Student: What are the target and the starting antibody Fv?

The target, a bacterial endonuclease domain-containing protein, or one domain of it: MRWRASVTVQTRARQLRQEMTSAEQKLWRHLRLGQFRGTHFRRQHAVGRFIVDFFCPKAKLVIEIDGDTHAVQAEYDAERTRWLREQKGYRVIRFTNQEVHHYIESVLQRILEALEE

The starting Fv: VH: DVQLQESGPSLVKPSQTLSLTCSVTGDPMRIGFWSWIRKFPGNRLEYMGYVLLGGSTSYNPSLKSRISITRDTSKNQYYLDLNSVTTEDTATYYCANTNRSYWGQGTLVTVSA VL: DIVLTQSPATLSVTPGNSVSLSCRASQSVGDNLHWYQQKSHESPRLLIKYASTLMSGIPSRFSGSGSGTDFTLSINSVETEDFGMYFCQQRLKFPYTFGGGTKLEIK

In silico complex, binder last:
Amino acid sequence: MRWRASVTVQTRARQLRQEMTSAEQKLWRHLRLGQFRGTHFRRQHAVGRFIVDFFCPKAKLVIEIDGDTHAVQAEYDAERTRWLREQKGYRVIRFTNQEVHHYIESVLQRILEALEE
Amino acid sequence: DVQLQESGPSLVKPSQTLSLTCSVTGDPMRIGFWSWIRKFPGNRLEYMGYVLLGGSTSYNPSLKSRISITRDTSKNQYYLDLNSVTTEDTATYYCANTNRSYWGQGTLVTVSA
Amino acid sequence: DIVLTQSPATLSVTPGNSVSLSCRASQSVGDNLHWYQQKSHESPRLLIKYASTLMSGIPSRFSGSGSGTDFTLSINSVETEDFGMYFCQQRLKFPYTFGGGTKLEIK
Repeated sequence: MRWRASVTVQTRARQLRQEMTSAEQKLWRHLRLGQFRGTHFRRQHAVGRFIVDFFCPKAKLVIEIDGDTHAVQAEYDAERTRWLREQKGYRVIRFTNQEVHHYIESVLQRILEALEE
Repeated sequence: DVQLQESGPSLVKPSQTLSLTCSVTGDPMRIGFWSWIRKFPGNRLEYMGYVLLGGSTSYNPSLKSRISITRDTSKNQYYLDLNSVTTEDTATYYCANTNRSYWGQGTLVTVSA
Repeated sequence: DIVLTQSPATLSVTPGNSVSLSCRASQSVGDNLHWYQQKSHESPRLLIKYASTLMSGIPSRFSGSGSGTDFTLSINSVETEDFGMYFCQQRLKFPYTFGGGTKLEIK
């Protein structure tokens, strides 16, 4: 990556990696182990002024898990997604906590399909 | 291009085990949901289950303990074993990776005395 | 299990006309509904993934719409190669399930 996040954003990313939610922890186990081991996802990765939940550099793929306490921040989420797509050329896919907890196989299938696009 | 092809017996007697092989050619088996799906007379499709590259499986509860799906990545193959078959297991059996839209040609297996 | 009900069971159409095929889920599947075509003696072919995403290589006369429980596959100006069976599938909750199919036939 030719661009580097600011020191403040990098410090916050390190803090968030220590505070992952249960849904984020569940998905992270699948992304770093088993069939996804070779994809090299990074967690709580800093991109510009944003911190994304998971990022695969080779696929330019961002994965976000939207928490229930922040579900009504749709305008901020839309601006964040647009910036990632337009300024960085990244693809962004989103899941809810409930999808990760209750439909993990469906989540993994959608990630697999996104990695092969 | 990836190609899937089913092989195995076309006729099996009741109470025996139906064993099928899916051969994957053109590319190594990659991460994915390597599945078995069957189509009964009358065009009803049933998703039987899948195996992941690492060996983990999920099976349709309707098949309970009768089904086993395994794989051999060194041979680029995965397998279906269906125990204690009855005439109601007569169907065309497909191996598939449906999220990539890869399907075998299908093999008709008839269960009869 | 999530039950998918397709209607009509058979749809007769003259080539050049447009048709719509229905798939109704017994509970919400969000957008996790996919459409397949299966012609005689062939394997199923994925047309539409996630309710509305047209697969590469599929003619643009095919389109999908809907979310939740009600889904539609539309074929604008049916061509002779379009006749065959059409199935919907949900992949939200295992076991994944298929609809009973709609047969598209020449009128």

Tutor: The site is mostly a helical stretch from I104 to E116, together with H30 and loop residues Q35, F36, R37 and Y103. Antibody residues carry HC or LC, for heavy or light chain, and are numbered sequentially along each; unprefixed residues are the target's. Every structure here is a computed model, and every binding outcome a prediction drawn from it. Each variant is compared with the template, the best design so far.

Student: What happens with LC R91→Y, L92→S and K93→S, in CDR-L3?

Tutor: Computed binding goes down sharply. In the template, LC R91 makes a salt bridge to E113 and a backbone hydrogen bond with S106, while LC L92 and LC K93 rest against Y103. The variant cannot be placed reliably, so it is only an inference that the lost charge and shortened side chains cost it those contacts.

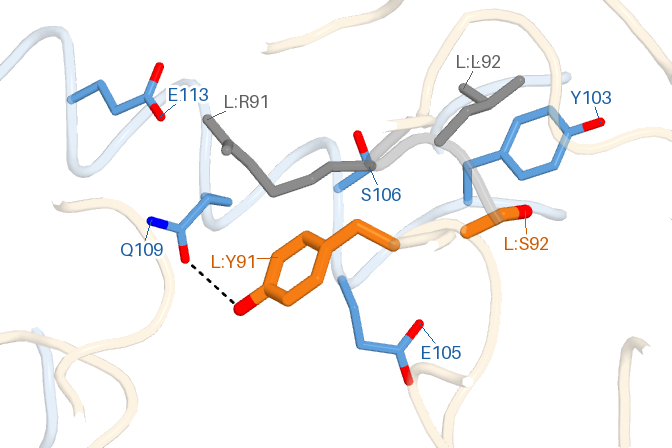
LC R91→Y and L92→S near Y103, S106 and E113, with old side chains gray, new ones orange and target residues blue. Here and below, any dashes link polar atoms that lie close in one sampled model; the discussion ignores those that don't recur across predictions.

Student: And LC D31→E, in CDR-L1, with LC L92→F?

Tutor: It underperforms badly in silico. LC D31 pairs with R110 in the template. Glutamate keeps the charge but is longer, and phenylalanine brings more bulk toward Y103. Without a dependable model, neither can be singled out.

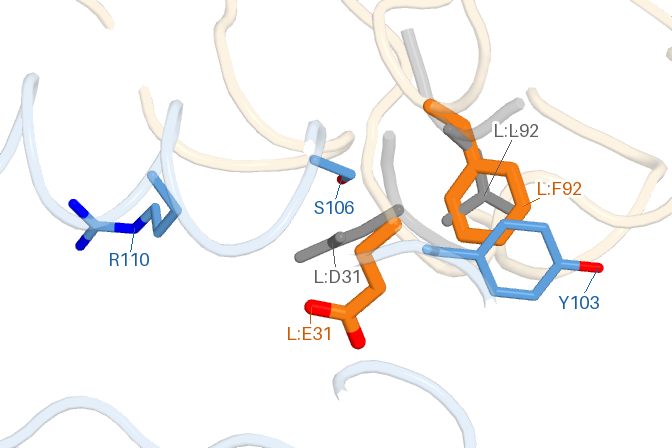
LC L92→F and D31→E with Y103, S106 and R110.

Student: What about LC D31→L and L92→S?

Tutor: That is far inferior by the score, and its position on the target is again uncertain. Leucine cannot form a salt bridge with R110, and serine offers Y103 little nonpolar surface, so both may contribute.

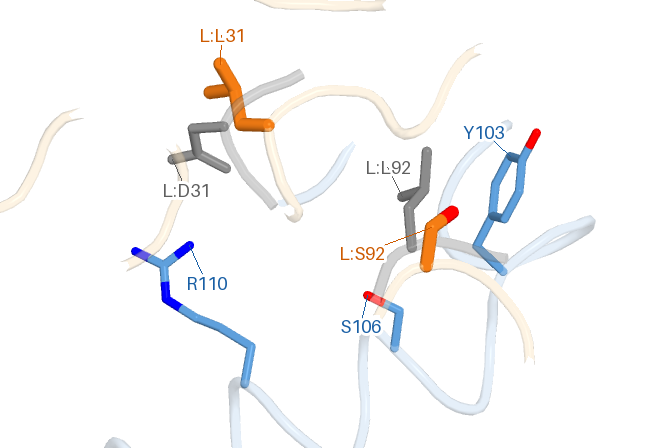
LC L92→S and D31→L beside Y103 and R110.

Student: How do HC I31→L, in CDR-H1, and LC Y50→F, in CDR-L2, fare?

Tutor: They come out behind in the prediction. The leucine keeps F36 and L112 but loses Q35, as does the backbone of HC G32. The phenylalanine still lies against R110 and E113 but lacks the hydroxyl that bonded to E113. That glutamate also trades its salt bridge with LC R91 for one with LC K49. Lost polar contacts may explain the drop.

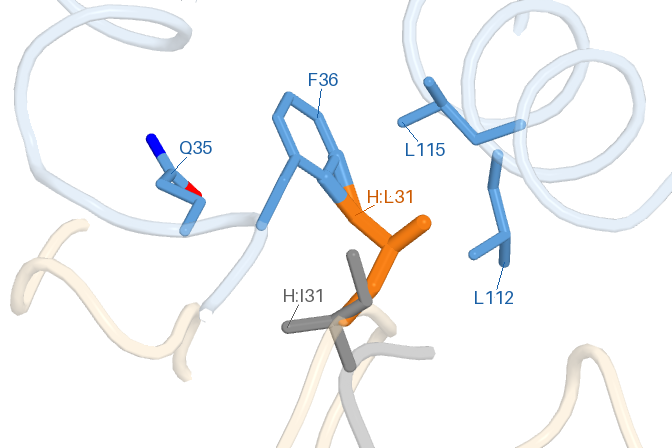
HC I31→L among Q35, F36, L112 and L115.

Student: And LC D31→T with L92→M?

Tutor: Computed binding goes down. Methionine maintains the contact with Y103, but the uncharged threonine makes no lasting contact, leaving the broken R110 salt bridge as the likelier cause.

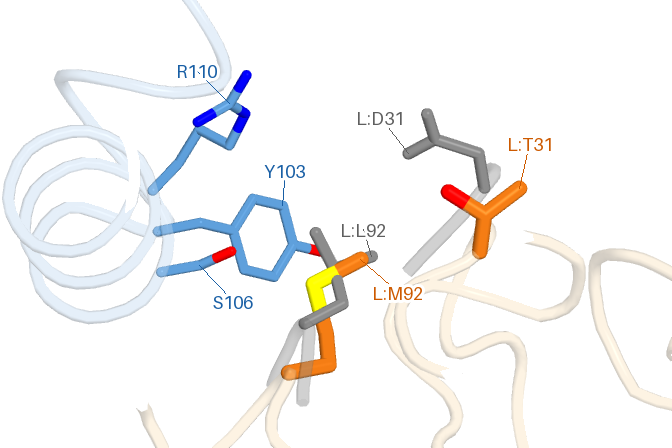
LC L92→M and D31→T near Y103 and R110.

Student: What of HC I31→V with LC R91→Y?

Tutor: It comes out far behind in the prediction, with no trustworthy arrangement of the complex. Valine has less reach toward F36 and L112, and tyrosine cannot pair charges with E113, though these remain guesses.

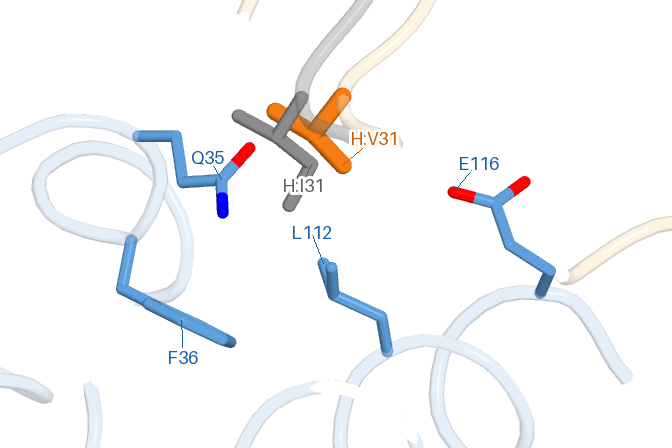
HC I31→V with Q35, F36, L112 and E116.

Student: Suppose HC I31→M is combined with LC D31→L and Y50→R?

Tutor: The variant is inferior by the score. Methionine preserves the isoleucine's contacts, but the leucine loses R110. The arginine gives up the hydrogen bond to E113 and puts a positive charge beside R110, so an attraction there is probably exchanged for a repulsion.

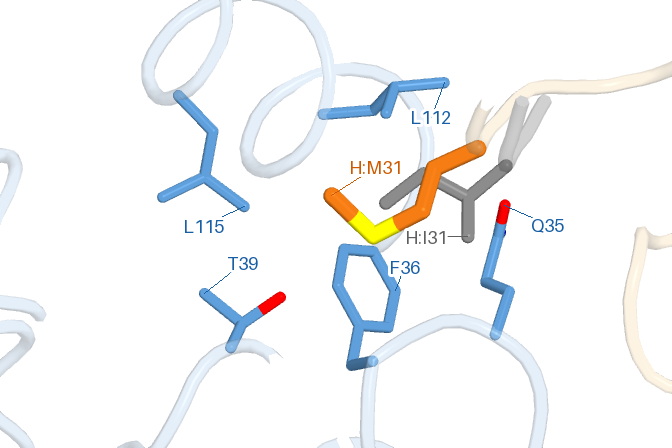
HC I31→M alongside Q35, F36 and L112.

Student: And LC D31→L, L92→S and Y96→D?

Tutor: Computed binding falls steeply, and the placement is unreliable. LC Y96, in CDR-L3, touches and hydrogen-bonds to Q109 in the template, which a short aspartate might not manage. But the other two replacements already do very poorly without it, so its own effect is unknown.

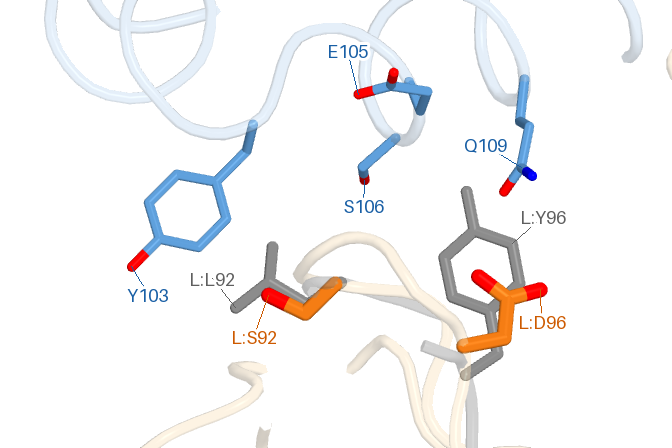
LC L92→S and Y96→D near Y103, E105 and Q109.

Student: What about HC G32→H, in CDR-H1, with LC R91→Y and L92→F?

Tutor: It underperforms by a wide margin in silico. HC G32 bonds to Q35 through its backbone, and the replacements add rings there, at E113 and at Y103. Crowding is conceivable, but the model is too uncertain to show it.

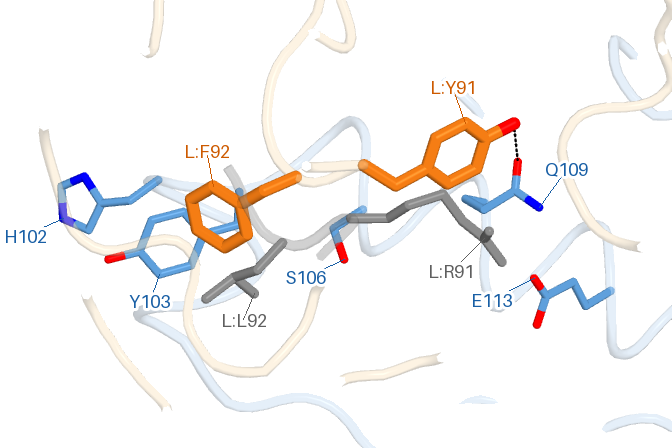
LC R91→Y and L92→F with Y103, S106 and E113.

Student: How about HC Y50→M, in CDR-H2, and HC N99→T, in CDR-H3?

Tutor: Computed binding goes up, and this becomes the template. Methionine settles against E105, which the tyrosine only grazed. Threonine keeps the asparagine's contact with E113, adds L112 and hydrogen-bonds to Q109; its methyl and hydroxyl suit such a mixed surface. HC S58 and LC F94 also reach E105, and LC Y96 bonds to the S106 backbone, although HC I31 and HC G32 let go of Q35. The credit belongs to the pair.

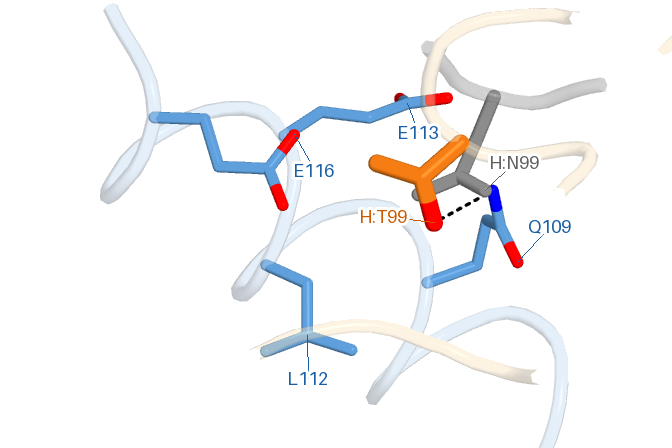
HC N99→T among Q109, L112 and E113.

Student: What follows from HC P28→R and I31→P, both in CDR-H1, with HC M50→Y?

Tutor: It is inferior by the score. Position HC 28 stays clear of the target, the new proline meets Q35 where isoleucine brushed E116, and the tyrosine hydrogen-bonds to E105. However, HC S58 loses E105, and LC R91 its bond with S106. Those losses may outweigh the gains.

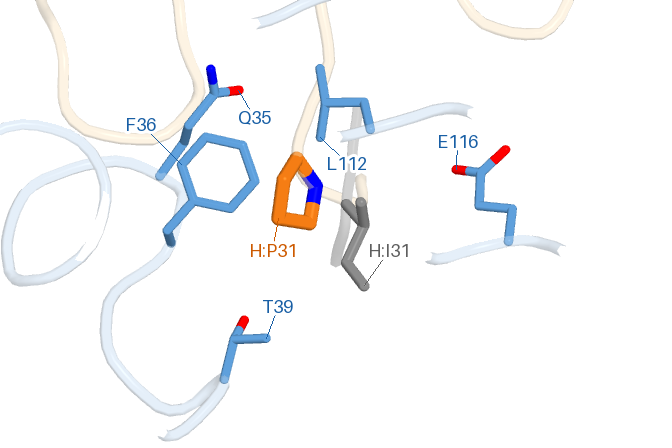
HC I31→P near Q35, F36 and L112.

Student: And HC T99→N with LC F94→H, in CDR-L3?

Tutor: It comes out about level in the prediction, so the template stays. Asparagine retains only E113, histidine drops the phenylalanine's contact with E105, and HC M50 and HC S58 lose packing there too. A regained salt bridge from framework residue LC K49 to E117 may compensate. This cautions against crediting the earlier gain to threonine alone.

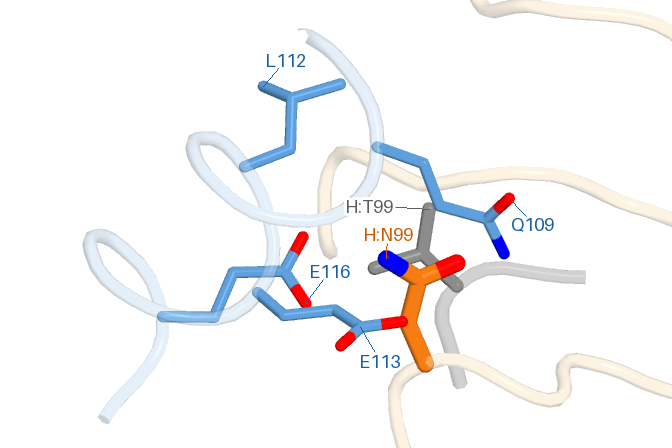
HC T99→N beside Q109, L112 and E113.

Student: What about HC L52→F, in CDR-H2, LC Q27→R, in CDR-L1, and LC R91→F?

Tutor: The variant underperforms in silico. HC F52 leaves E105 for H30 and L108, and LC R27 loses a faint touch on Y103. LC F91 keeps the backbone bond with S106 and meets Q109, but cannot form the E113 salt bridge. LC N32 also loses its bond to S106, so the new packing may not repay the polar losses.

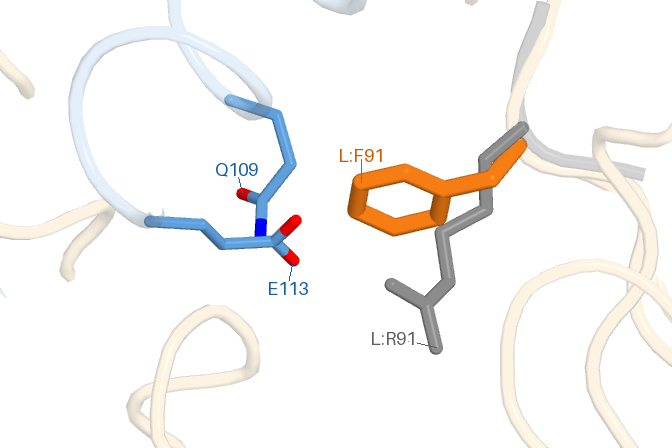
LC R91→F with Q109 and E113.

Student: And HC F33→M, in CDR-H1, HC R100→L, in CDR-H3, and LC L92→I?

Tutor: Computed binding goes down a long way. Methionine holds Q109 and L112 but misses L108, which the broad ring covered. Leucine loses the arginine's contact with E116. Isoleucine still meets Y103, so suspicion falls mainly on the heavy-chain replacements.

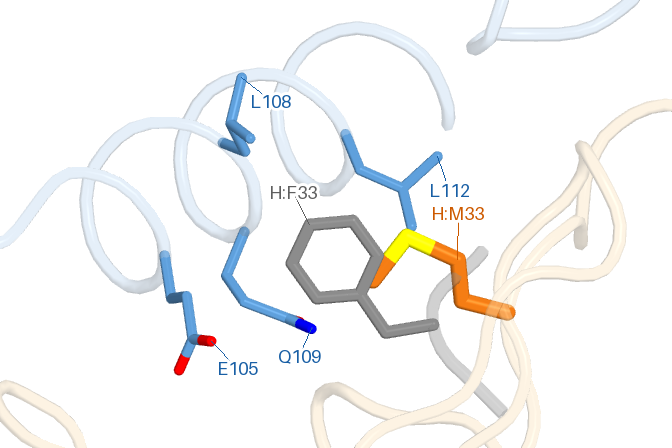
HC F33→M against E105, L108, Q109 and L112.

Student: How do HC R30→M, in CDR-H1, HC T98→N, in CDR-H3, and LC K93→F do?

Tutor: They come out behind in the prediction. Their own contacts explain little: methionine newly skims Q35 and R37, asparagine grazes Q109 as threonine did, and phenylalanine keeps Y103. The cost may be indirect, since LC R91 loses its bonds with S106 and E113.

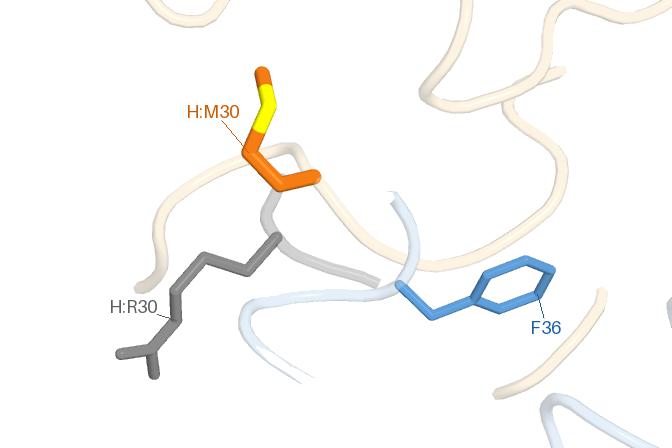
HC R30→M near F36.

Student: What about HC P28→R, HC S56→Y, in CDR-H2, and LC Y96→F?

Tutor: This outperforms the template in silico and replaces it. The tyrosine lies against H30, which serine hardly reached. The phenylalanine trades a hydrogen bond to the S106 backbone for contact with E105. HC I31 gains L115, HC F33 gains E105, and LC N32 switches from S106 to R110. Broader packing plausibly outweighs the new arginine's like charge near R37 and the loss of the contacts from HC M50 to E105 and LC R91 to E113, but no replacement is isolated.

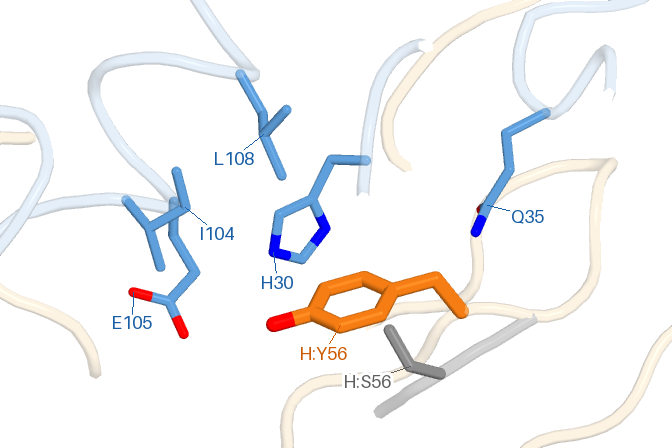
HC S56→Y near H30, I104 and E105.

Student: And HC R28→K, HC F33→Y and LC F96→T?

Tutor: It is inferior by the score. Lysine only skims R37, beside which the arginine sat. Tyrosine bonds to the E105 backbone but loses packing with E105 and L108, and the small threonine loses E105 too. The LC R91 salt bridge returns, yet apparently cannot offset the reduced ring contact.

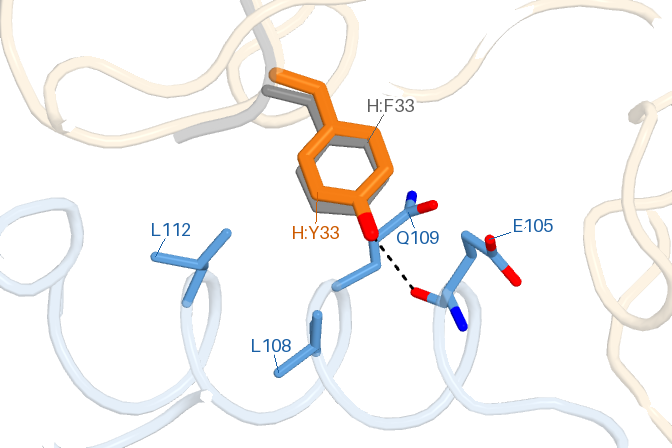
HC F33→Y with E105, L108, Q109 and L112.

Student: Which design is best overall?

Tutor: The one carrying HC P28→R, Y50→M, S56→Y and N99→T with LC Y96→F. It is far superior to the start by the score, though its modelled interface is only moderately certain.

Its sequence: VH: DVQLQESGPSLVKPSQTLSLTCSVTGDRMRIGFWSWIRKFPGNRLEYMGMVLLGGYTSYNPSLKSRISITRDTSKNQYYLDLNSVTTEDTATYYCANTTRSYWGQGTLVTVSA VL: DIVLTQSPATLSVTPGNSVSLSCRASQSVGDNLHWYQQKSHESPRLLIKYASTLMSGIPSRFSGSGSGTDFTLSINSVETEDFGMYFCQQRLKFPFTFGGGTKLEIK

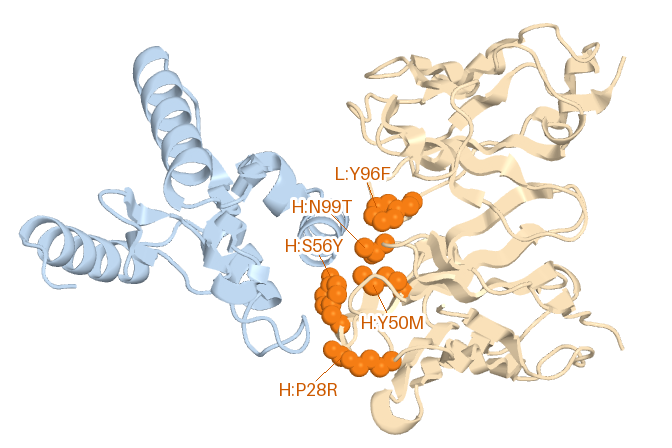
The whole final complex, with the target pale blue, the binder pale orange and side chains that differ from the start as orange spheres.

Student: So what does this target want from a binder?

Tutor: The predictions favor a nonpolar center with polar partners around it, although replacements always come in groups, so each preference is an inference. HC I31 and HC F33 cover F36, L108, L112 and L115. Aromatic rings at HC 56, LC 94 and LC 96 meet H30 and E105, while LC L92 and LC K93 lie along Y103. Around these, the models favor aspartate at LC 31 for R110, tyrosine at LC 50 for E113, and arginine at HC 100 for E116. Arginine at LC 91 is also favored, though its salt bridge is dispensable, and HC 99 suits a small polar residue such as threonine.

They disfavor removing the negative charge facing R110 or adding a positive one there, giving up contact with L108, and substituting an aromatic ring at LC 91. A new hydrogen bond is not predicted to be enough when packing is lost alongside it.